Side-chain replacements in a minibinder against bacterial peptide methionine sulfoxide reductase

The surface that the binder covers on bacterial peptide methionine sulfoxide reductase is a stretch of β-strands and their adjoining loops. It mixes aromatic rings and small polar side chains with several arginines and lysines. The binder, a helical protein of 86 residues, meets it mainly through its first three helices. Every structure and outcome described here is computed, and none is measured.

Target sequence: MEQKEFDTAFARLPDGYSEGTYEARRFGVTVRRSKDGRRNSLFARELAGTDIVSFNLYRVSAGKASLKPCEMSAEKVSAFVLEFRPDA

Starting binder sequence: NDEEELEELDELLKNLKKLLRKYGLSPAHAPILPYFFLEVEKDEMTRKEAKDEIYKFFKEQYGKDGKEKVKKAYKVFKEIIDLFLN

Computed backbone of the complex, before any changes:
């Protein structure tokens, strides 16, 4: 299921600030995760450009997740999370 | 219930975006704020710690663009935090 793939990919991203590559472009990415796992956020910006990815991922009952993109499409958010390659 | 929680988050984010636009910052920054409000409400983070973490966020993301950009953005978020946590 694509939701499960998204959740797995998001869970593997480093906590806090990291840098990496998406589509041959450099991004600075900040991931925050609440201690109870219910409220999560990602903010990413292109270092040499103006592209931004930003969203909340809210985990509701029964392990279901609600993805809330901020100013961009869910498709853009999903592609970023699945394809972003953090350094080292 | 879960629907009510999601509706409350949506309304909070809408209000945060409006404030960010008013202060000249991109509304795409709004998602970073609810995390800190929850942590402070649960006494898992102090108000000072939340402000320090937001400053750190701007320094990490924008520090290479210059100190003035970091200071300006932090001032806006500090005012928003003070409004919502006080």
């Amino acid at each position: 299921m694509e939701q499960k793939e998204f959740d797995t990919a998001f869970a593997r991203l480093p906590d806090g600030y990291s840098e990496g590559t998406y589509e041959a472009r450099r991004f600075g990415v900040t991931v925050r995760r609440s201690k109870d796992g219910r409220r999560n956020s990602l903010f990413a910006r292109e270092l040499a450009g103006t592209d931004i990815v930003s969203f909340n991922l809210y985990r509701v009952s029964a392990g279901k997740a609600s993805l809330k993109p901020c100013e961009m499409s869910a498709e853009k958010v999903s592609a970023f999370v699945l394809e972003f390659r953090p350094d080292a | 219930n879960d629907e009510e929680e999601l509706e409350e988050l949506d309304e909070l984010l809408k209000n945060l975006k409006k404030l960010l636009r008013k202060y000249g910052l991109s509304p795409a920054h709004a998602p970073i704020l609810p995390y800190f409000f929850l942590e402070v409400e649960k006494d898992e983070m102090t108000r000072k710690e939340a402000k320090d973490e937001i400053y750190k966020f701007f320094k990490e993301q924008y520090g290479k663009d210059g100190k003035e950009k970091v200071k300006k953005a932090y001032k806006v978020f500090k005012e928003i935090i003070d409004l919502f946590l006080n």

In the starting model, binder helix 1 runs past target Tyr58, Val60 and Lys68. Helix 2 reaches from target Cys70 across Ser54 to Arg32, and helix 3 covers target Tyr17, Thr30 and Phe43. Each mutant is made from and compared with the working design, meaning the best design up to that point.

Glu5Met, in helix 1, is predicted to be neutral. The glutamate forms a salt bridge with target Arg38, whereas the uncharged methionine only grazes Arg38 and Val60. This ion pair appears to contribute little, and the starting sequence remains the working design.

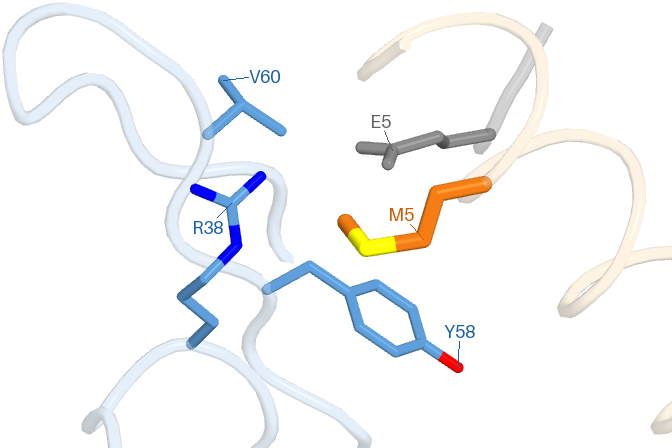
Glu5Met beside target Arg38, Tyr58 and Val60, with the old side chain in gray, the new one in orange and target residues in blue. Each close-up shows one of several predicted models, with close polar atoms joined by dashes; a bond that most other predictions lack is treated as absent in the text.

Pro27Val, in helix 2, outperforms the working design in silico and is carried forward. The proline rests against target Glu71, while the valine makes only glancing contact with Cys70 and Glu71. Elsewhere, binder Ile32 gains contact with target Arg32, binder Lys17 leaves target Cys70, and the salt bridges from binder Lys64 and Asp65 to target Glu19 and Arg45 disappear. Since valine adds little contact itself, the benefit may come from releasing proline's backbone constraint and letting the helix settle differently.

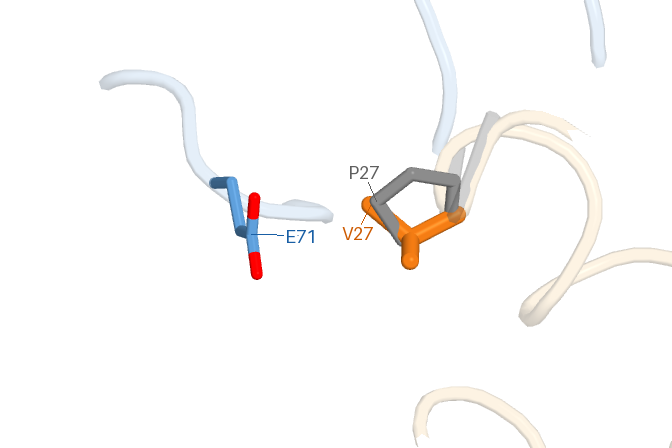
Pro27Val shown with target Glu71.

Glu60Arg, in helix 3, is predicted to be strongly deleterious. Both side chains lie against target Tyr17, and binder Glu44 gains a contact with target Lys35, so the contacts do not explain the loss. Electrostatics may do so, because the replacement reverses a negative charge on a helix that faces target Arg32 and Arg45. Binder Glu60 is retained.

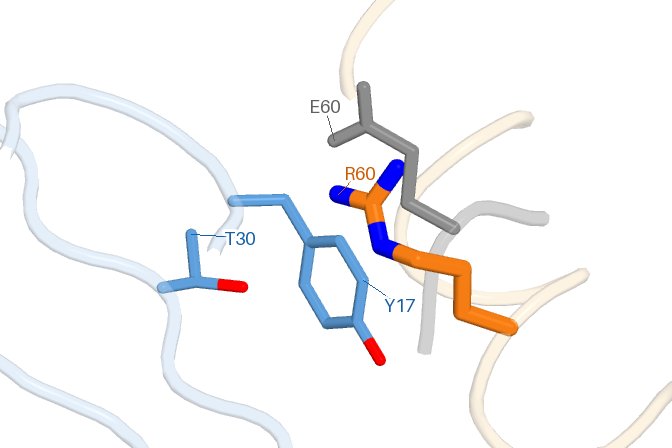
Glu60Arg with target Tyr17 and Thr30.

The Asp2Glu mutant performs on a par with the working design in silico and is not adopted. At the start of helix 1, the longer acid preserves the contacts with target Val60 and Ser61 and a hydrogen bond to the serine. It gives up a hydrogen bond to the Ser61 backbone and a salt bridge with target Arg38, apparently at little cost.

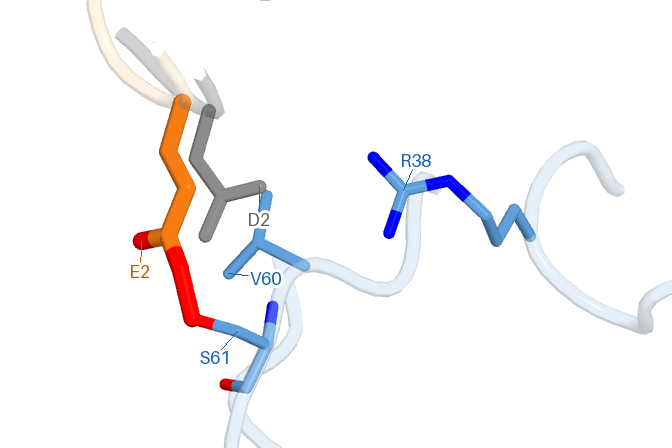
Asp2Glu near target Arg38, Val60 and Ser61.

With Phe57His, in helix 3, the binder underperforms in silico. Histidine touches target Thr30 and Phe43 just as phenylalanine does, so no lost partner accounts for the result. One possibility is that the rigid, polar imidazole is held where its hydrogen-bonding groups are poorly satisfied. The phenylalanine stays.

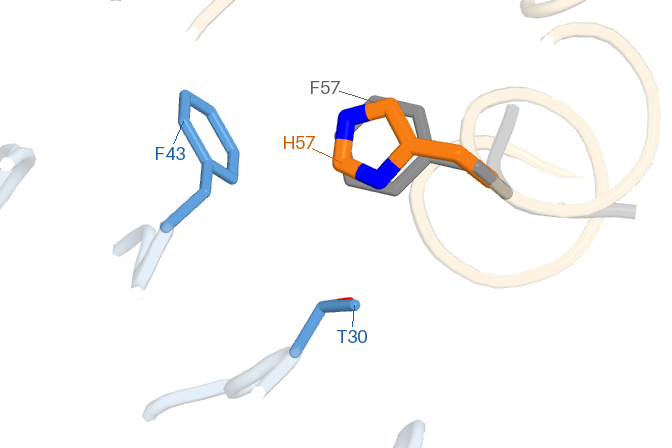
Phe57His alongside target Thr30 and Phe43.

A neutral effect is predicted for Leu9Val, in helix 1. Valine is one carbon smaller than leucine but still reaches target Tyr58, which suggests that a shorter aliphatic group can cover this ring adequately. The working design is unchanged.

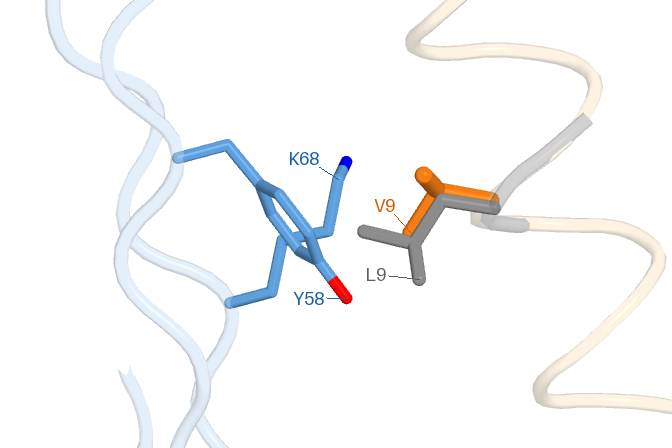
Leu9Val with target Tyr58 and Lys68.

Gln61Thr, in helix 3, is predicted to be deleterious and is set aside. The glutamine lies against target Tyr17 and Phe43 and hydrogen bonds to Thr30 and to the backbone of Gly28 and Phe43. Threonine touches target Phe43 and Arg45 and keeps the backbone hydrogen bond to Arg45, but loses the other hydrogen bonds, probably because it is too short. Salt bridges gained by binder Glu44, Lys64 and Asp65 do not make up the difference.

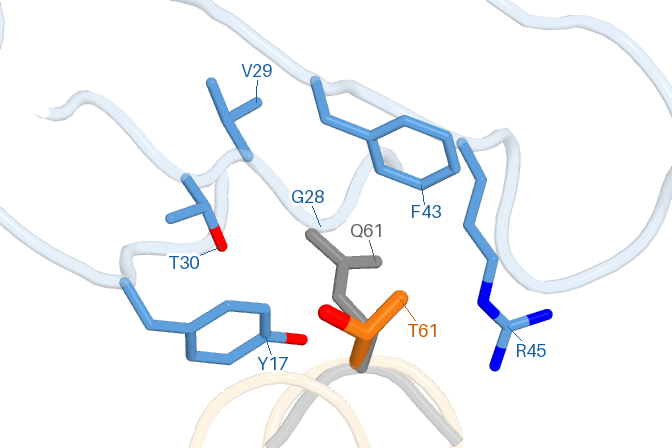
Gln61Thr among target Tyr17, Gly28, Thr30, Phe43 and Arg45.

Phe57Gln leaves performance in silico essentially unchanged and is not kept. Glutamine maintains the contact with target Thr30 but not with Phe43. Helix 2 adjusts, with binder Pro31 exchanging target Phe55 for Phe43, binder His29 reaching target Ile52, and binder Tyr35 hydrogen bonding to the backbone of target Ser34. An aromatic ring is therefore not required at binder position 57. These adjustments, or the flexibility of glutamine, may explain why it is tolerated where histidine is not.

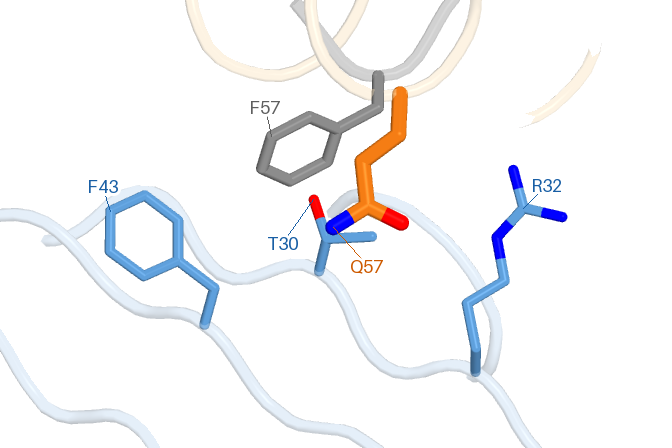
Phe57Gln with target Thr30, Arg32 and Phe43.

Asp2Ala is predicted to be neutral. Alanine retains contact with target Val60 but loses the hydrogen bonds to Ser61 and the salt bridge with Arg38, while binder Tyr35 picks up target Arg39. Taken with the glutamate mutant, this suggests that the polar contacts at the tip of helix 1 are dispensable. The working design keeps its aspartate.

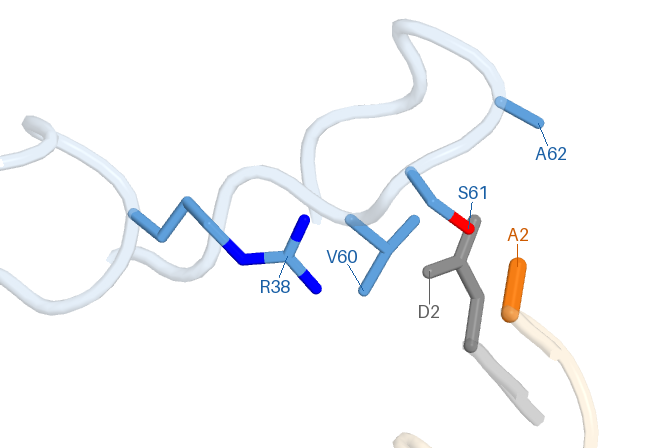
Asp2Ala near target Arg38, Val60, Ser61 and Ala62.

The His29Tyr mutant, altered in helix 2, underperforms the working design in silico and is dropped. Either ring sits against target Phe43, and binder Lys64 and Asp65 regain their salt bridges with target Glu19 and Arg45. The contacts offer no clear cause, although the larger tyrosine may fit less well beside a target ring that helix 3 also covers.

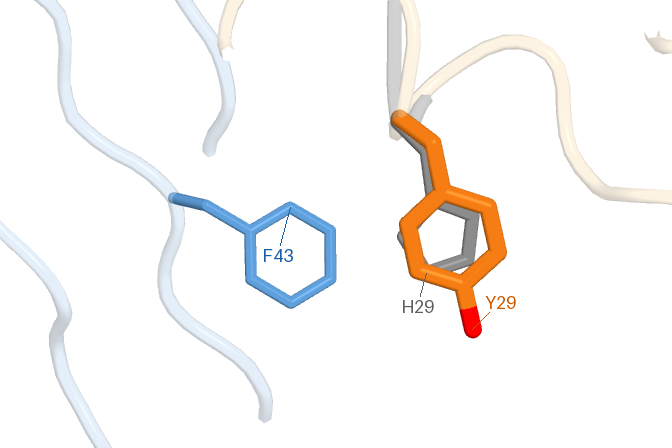
His29Tyr next to target Phe43.

Gln61Tyr underperforms in silico by a wide margin. The tyrosine keeps all of the glutamine's partners, lies more extensively against target Gly28, Thr30 and Arg45, and adds a hydrogen bond to the backbone of target Val29. Binder Ala28 and Ile32 also gain contacts, so the contacts alone would suggest the opposite result. With both the shorter threonine and the bulkier tyrosine disfavored, the site probably suits the particular length and shape of glutamine, which is retained.

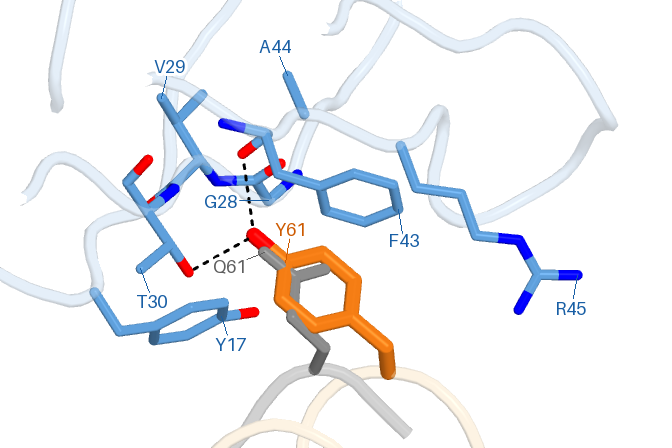
Gln61Tyr among target Tyr17, Gly28, Val29, Thr30, Phe43 and Arg45.

Leu9Ile is predicted to be beneficial and joins Pro27Val in the working design. Isoleucine meets target Tyr58 as leucine does, but the surrounding contacts shift. Binder Glu5, Leu13 and Val27 now reach target Val60, Lys68 and Glu71, respectively, while binder Asp2, Leu6 and Pro31 part from target Arg38, Tyr58 and Phe55. Valine is also β-branched yet neutral, so the gain may depend on combining that branching with the full volume of leucine.

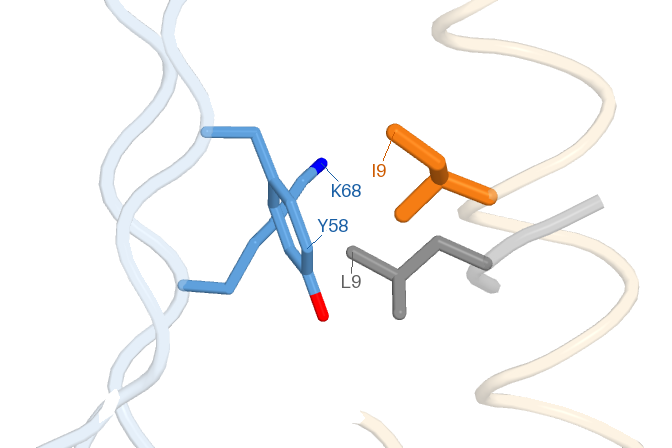
Leu9Ile with target Tyr58 and Lys68.

Lys17Asn, in helix 1, roughly matches the working design in silico and is not adopted. The lysine forms a salt bridge with target Glu71, whereas the shorter asparagine has no consistent partner on the target. Ion pairs at a protein surface often yield little net energy because water competes for both charges, which may be the case here.

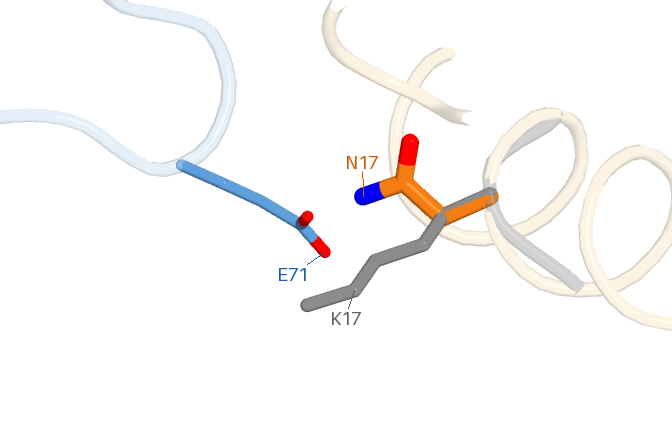
Lys17Asn shown with target Glu71.

A deleterious effect is predicted for Tyr35Lys, in helix 2. In the working design, the tyrosine spreads across target Arg32, Arg33, Ser34, Arg39, Asn40 and Ser41 and hydrogen bonds to the backbone of Arg33 and Ser34. Lysine keeps only the Ser34 contact, and several helix 1 contacts rearrange. A slender, positive chain is plausibly a poor substitute for a broad ring among arginines, and the tyrosine is kept.

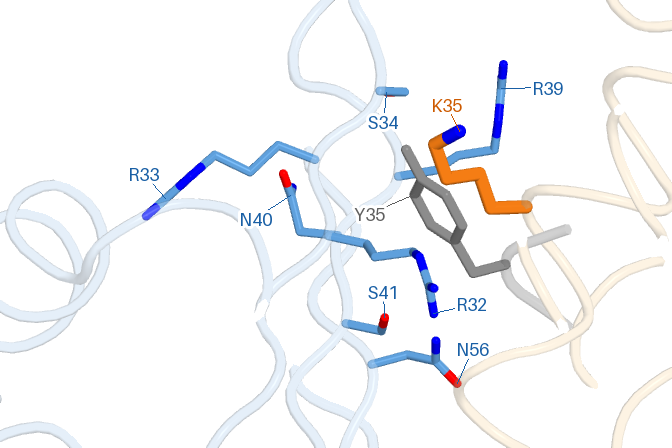
Tyr35Lys among target Arg32, Arg33, Ser34, Arg39, Asn40 and Ser41.

Glu44Arg, in the loop after helix 2, is predicted to be strongly deleterious and is discarded. The glutamate only brushes target Lys35 and Arg39, but the arginine puts a positive charge close to Arg39. Binder Glu5, Leu13 and His29 also lose contacts, while Asp2, Leu6 and Pro31 regain others. Repulsion is the likely cause, implying that charge can matter even at a position with almost no direct contact.

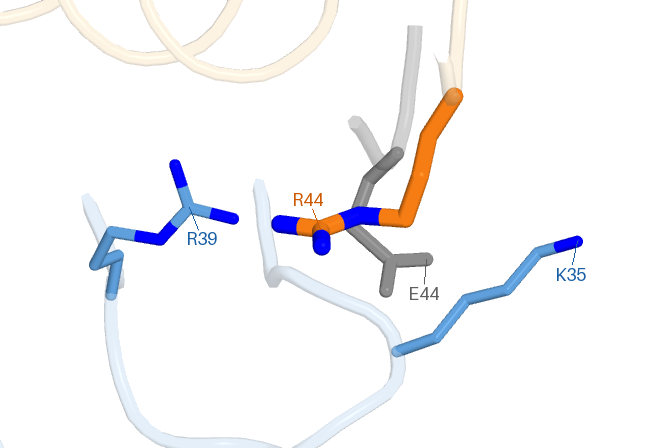
Glu44Arg near target Lys35 and Arg39.

For Lys42Gln, in helix 2, the predicted effect is neutral. Although the lysine pairs with target Asp36 in the starting model, in the working design it merely skims target Arg39, as does the glutamine. Removing this positive charge brings no evident benefit, and the lysine remains.

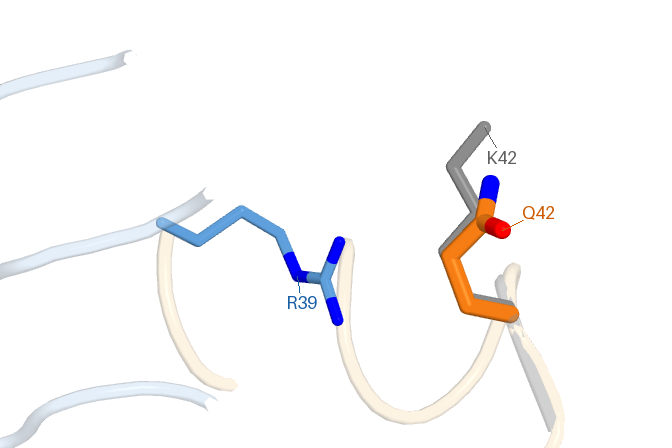
Lys42Gln beside target Arg39.

The Tyr35Trp mutant underperforms in silico and is not carried forward. Tryptophan lies against target Arg32 and hydrogen bonds to Ser41, but it loses the tyrosine's wider footprint and its bonds to the backbone of target Arg33 and Ser34. Together with the lysine mutant, this suggests that the site favors the shape and hydroxyl group of tyrosine, and that aromatic character alone is insufficient.

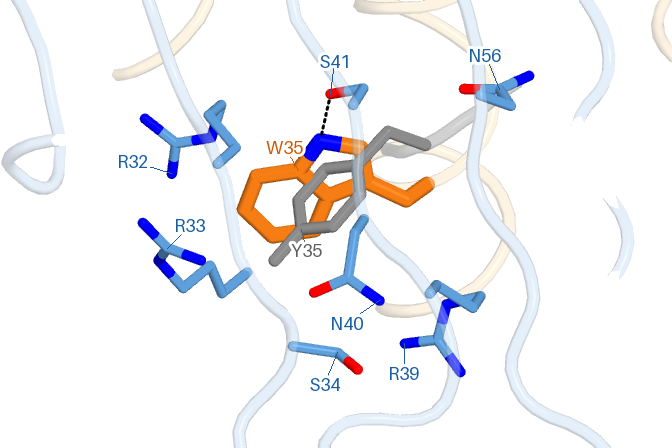
Tyr35Trp among target Arg32, Arg33, Ser34, Arg39, Asn40 and Ser41.

Pro34Ala, in helix 2, outperforms the working design in silico and is incorporated. Both residues make only marginal contact with target Asn56 and Tyr58. Binder Leu6, Ile9 and Pro31 gain contacts with target Ser66, Lys68 and Phe55, respectively, while those gained earlier by binder Glu5, Leu13 and Val27 lapse. Proline lacks the amide hydrogen that a helix uses for backbone bonding, so alanine may help indirectly by allowing a more regular helix.

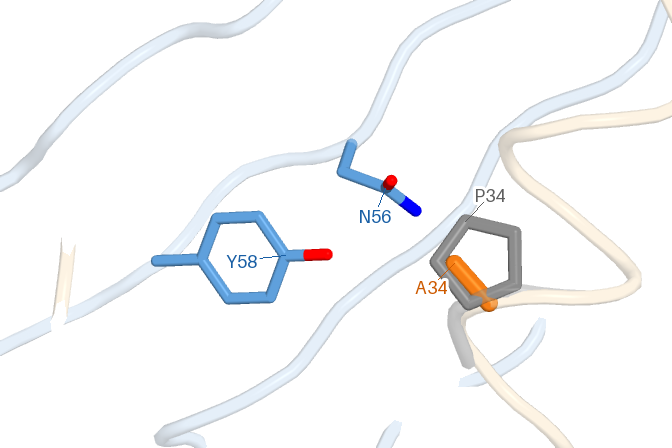
Pro34Ala with target Asn56 and Tyr58.

Glu53Asp, in helix 3, is predicted to be neutral and is not adopted. The shorter acid preserves the salt bridge with target Arg32, while binder Tyr35 loses its contact with target Asn40. Either chain length appears to serve when the negative charge is kept.

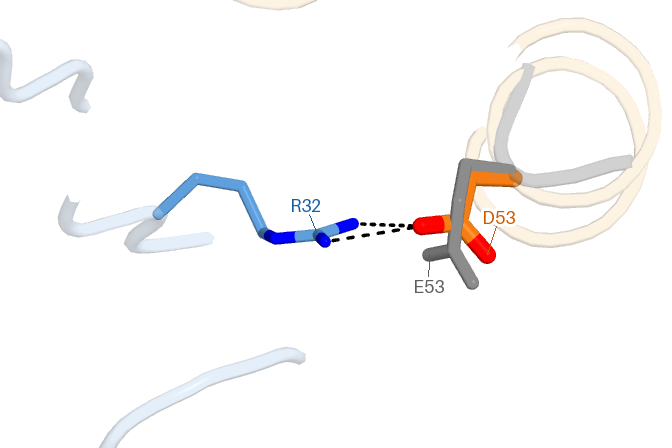
Glu53Asp next to target Arg32.

The best design overall is Leu9Ile + Pro27Val + Pro34Ala. It far outperforms the starting design in silico, and its interface is predicted with confidence.

Final binder sequence: NDEEELEEIDELLKNLKKLLRKYGLSVAHAPILAYFFLEVEKDEMTRKEAKDEIYKFFKEQYGKDGKEKVKKAYKVFKEIIDLFLN

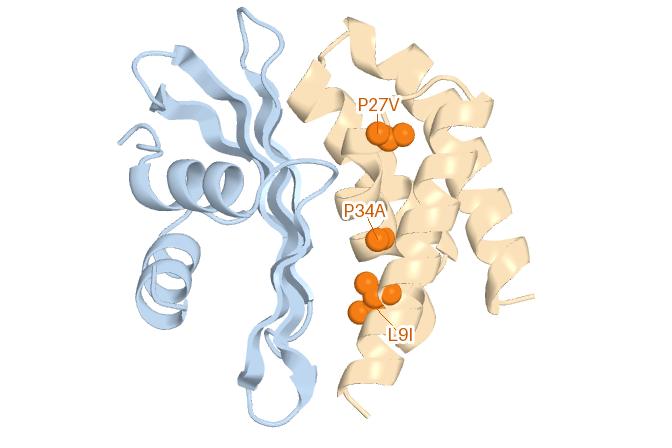
The whole final complex, with the target in pale blue, the binder in pale orange and the side chains that differ from the start as orange spheres.

Against this target, the predictions favor a binder anchored by Tyr35 and Gln61, which both combine close contact with hydrogen bonds to the target backbone and tolerate neither of the replacements tried at each. Isoleucine is the preferred side chain at binder position 9, against target Tyr58 and Lys68. Near target Phe43, binder position 29 prefers histidine to tyrosine, while position 57 accepts phenylalanine or glutamine but disfavors histidine. In helix 2, valine at 27 and alanine at 34 are favored over proline, although binder Pro31, which is never varied, remains part of the interface.

The predictions also favor acidic residues at binder positions 44 and 60, where arginine is to be avoided, and accept either acid at position 53, opposite target Arg32. Binder positions 2, 5, 17 and 42 tolerate the loss of their charge. Larger rings at binder positions 29, 35 and 61 are disfavored, even where the model shows added contacts.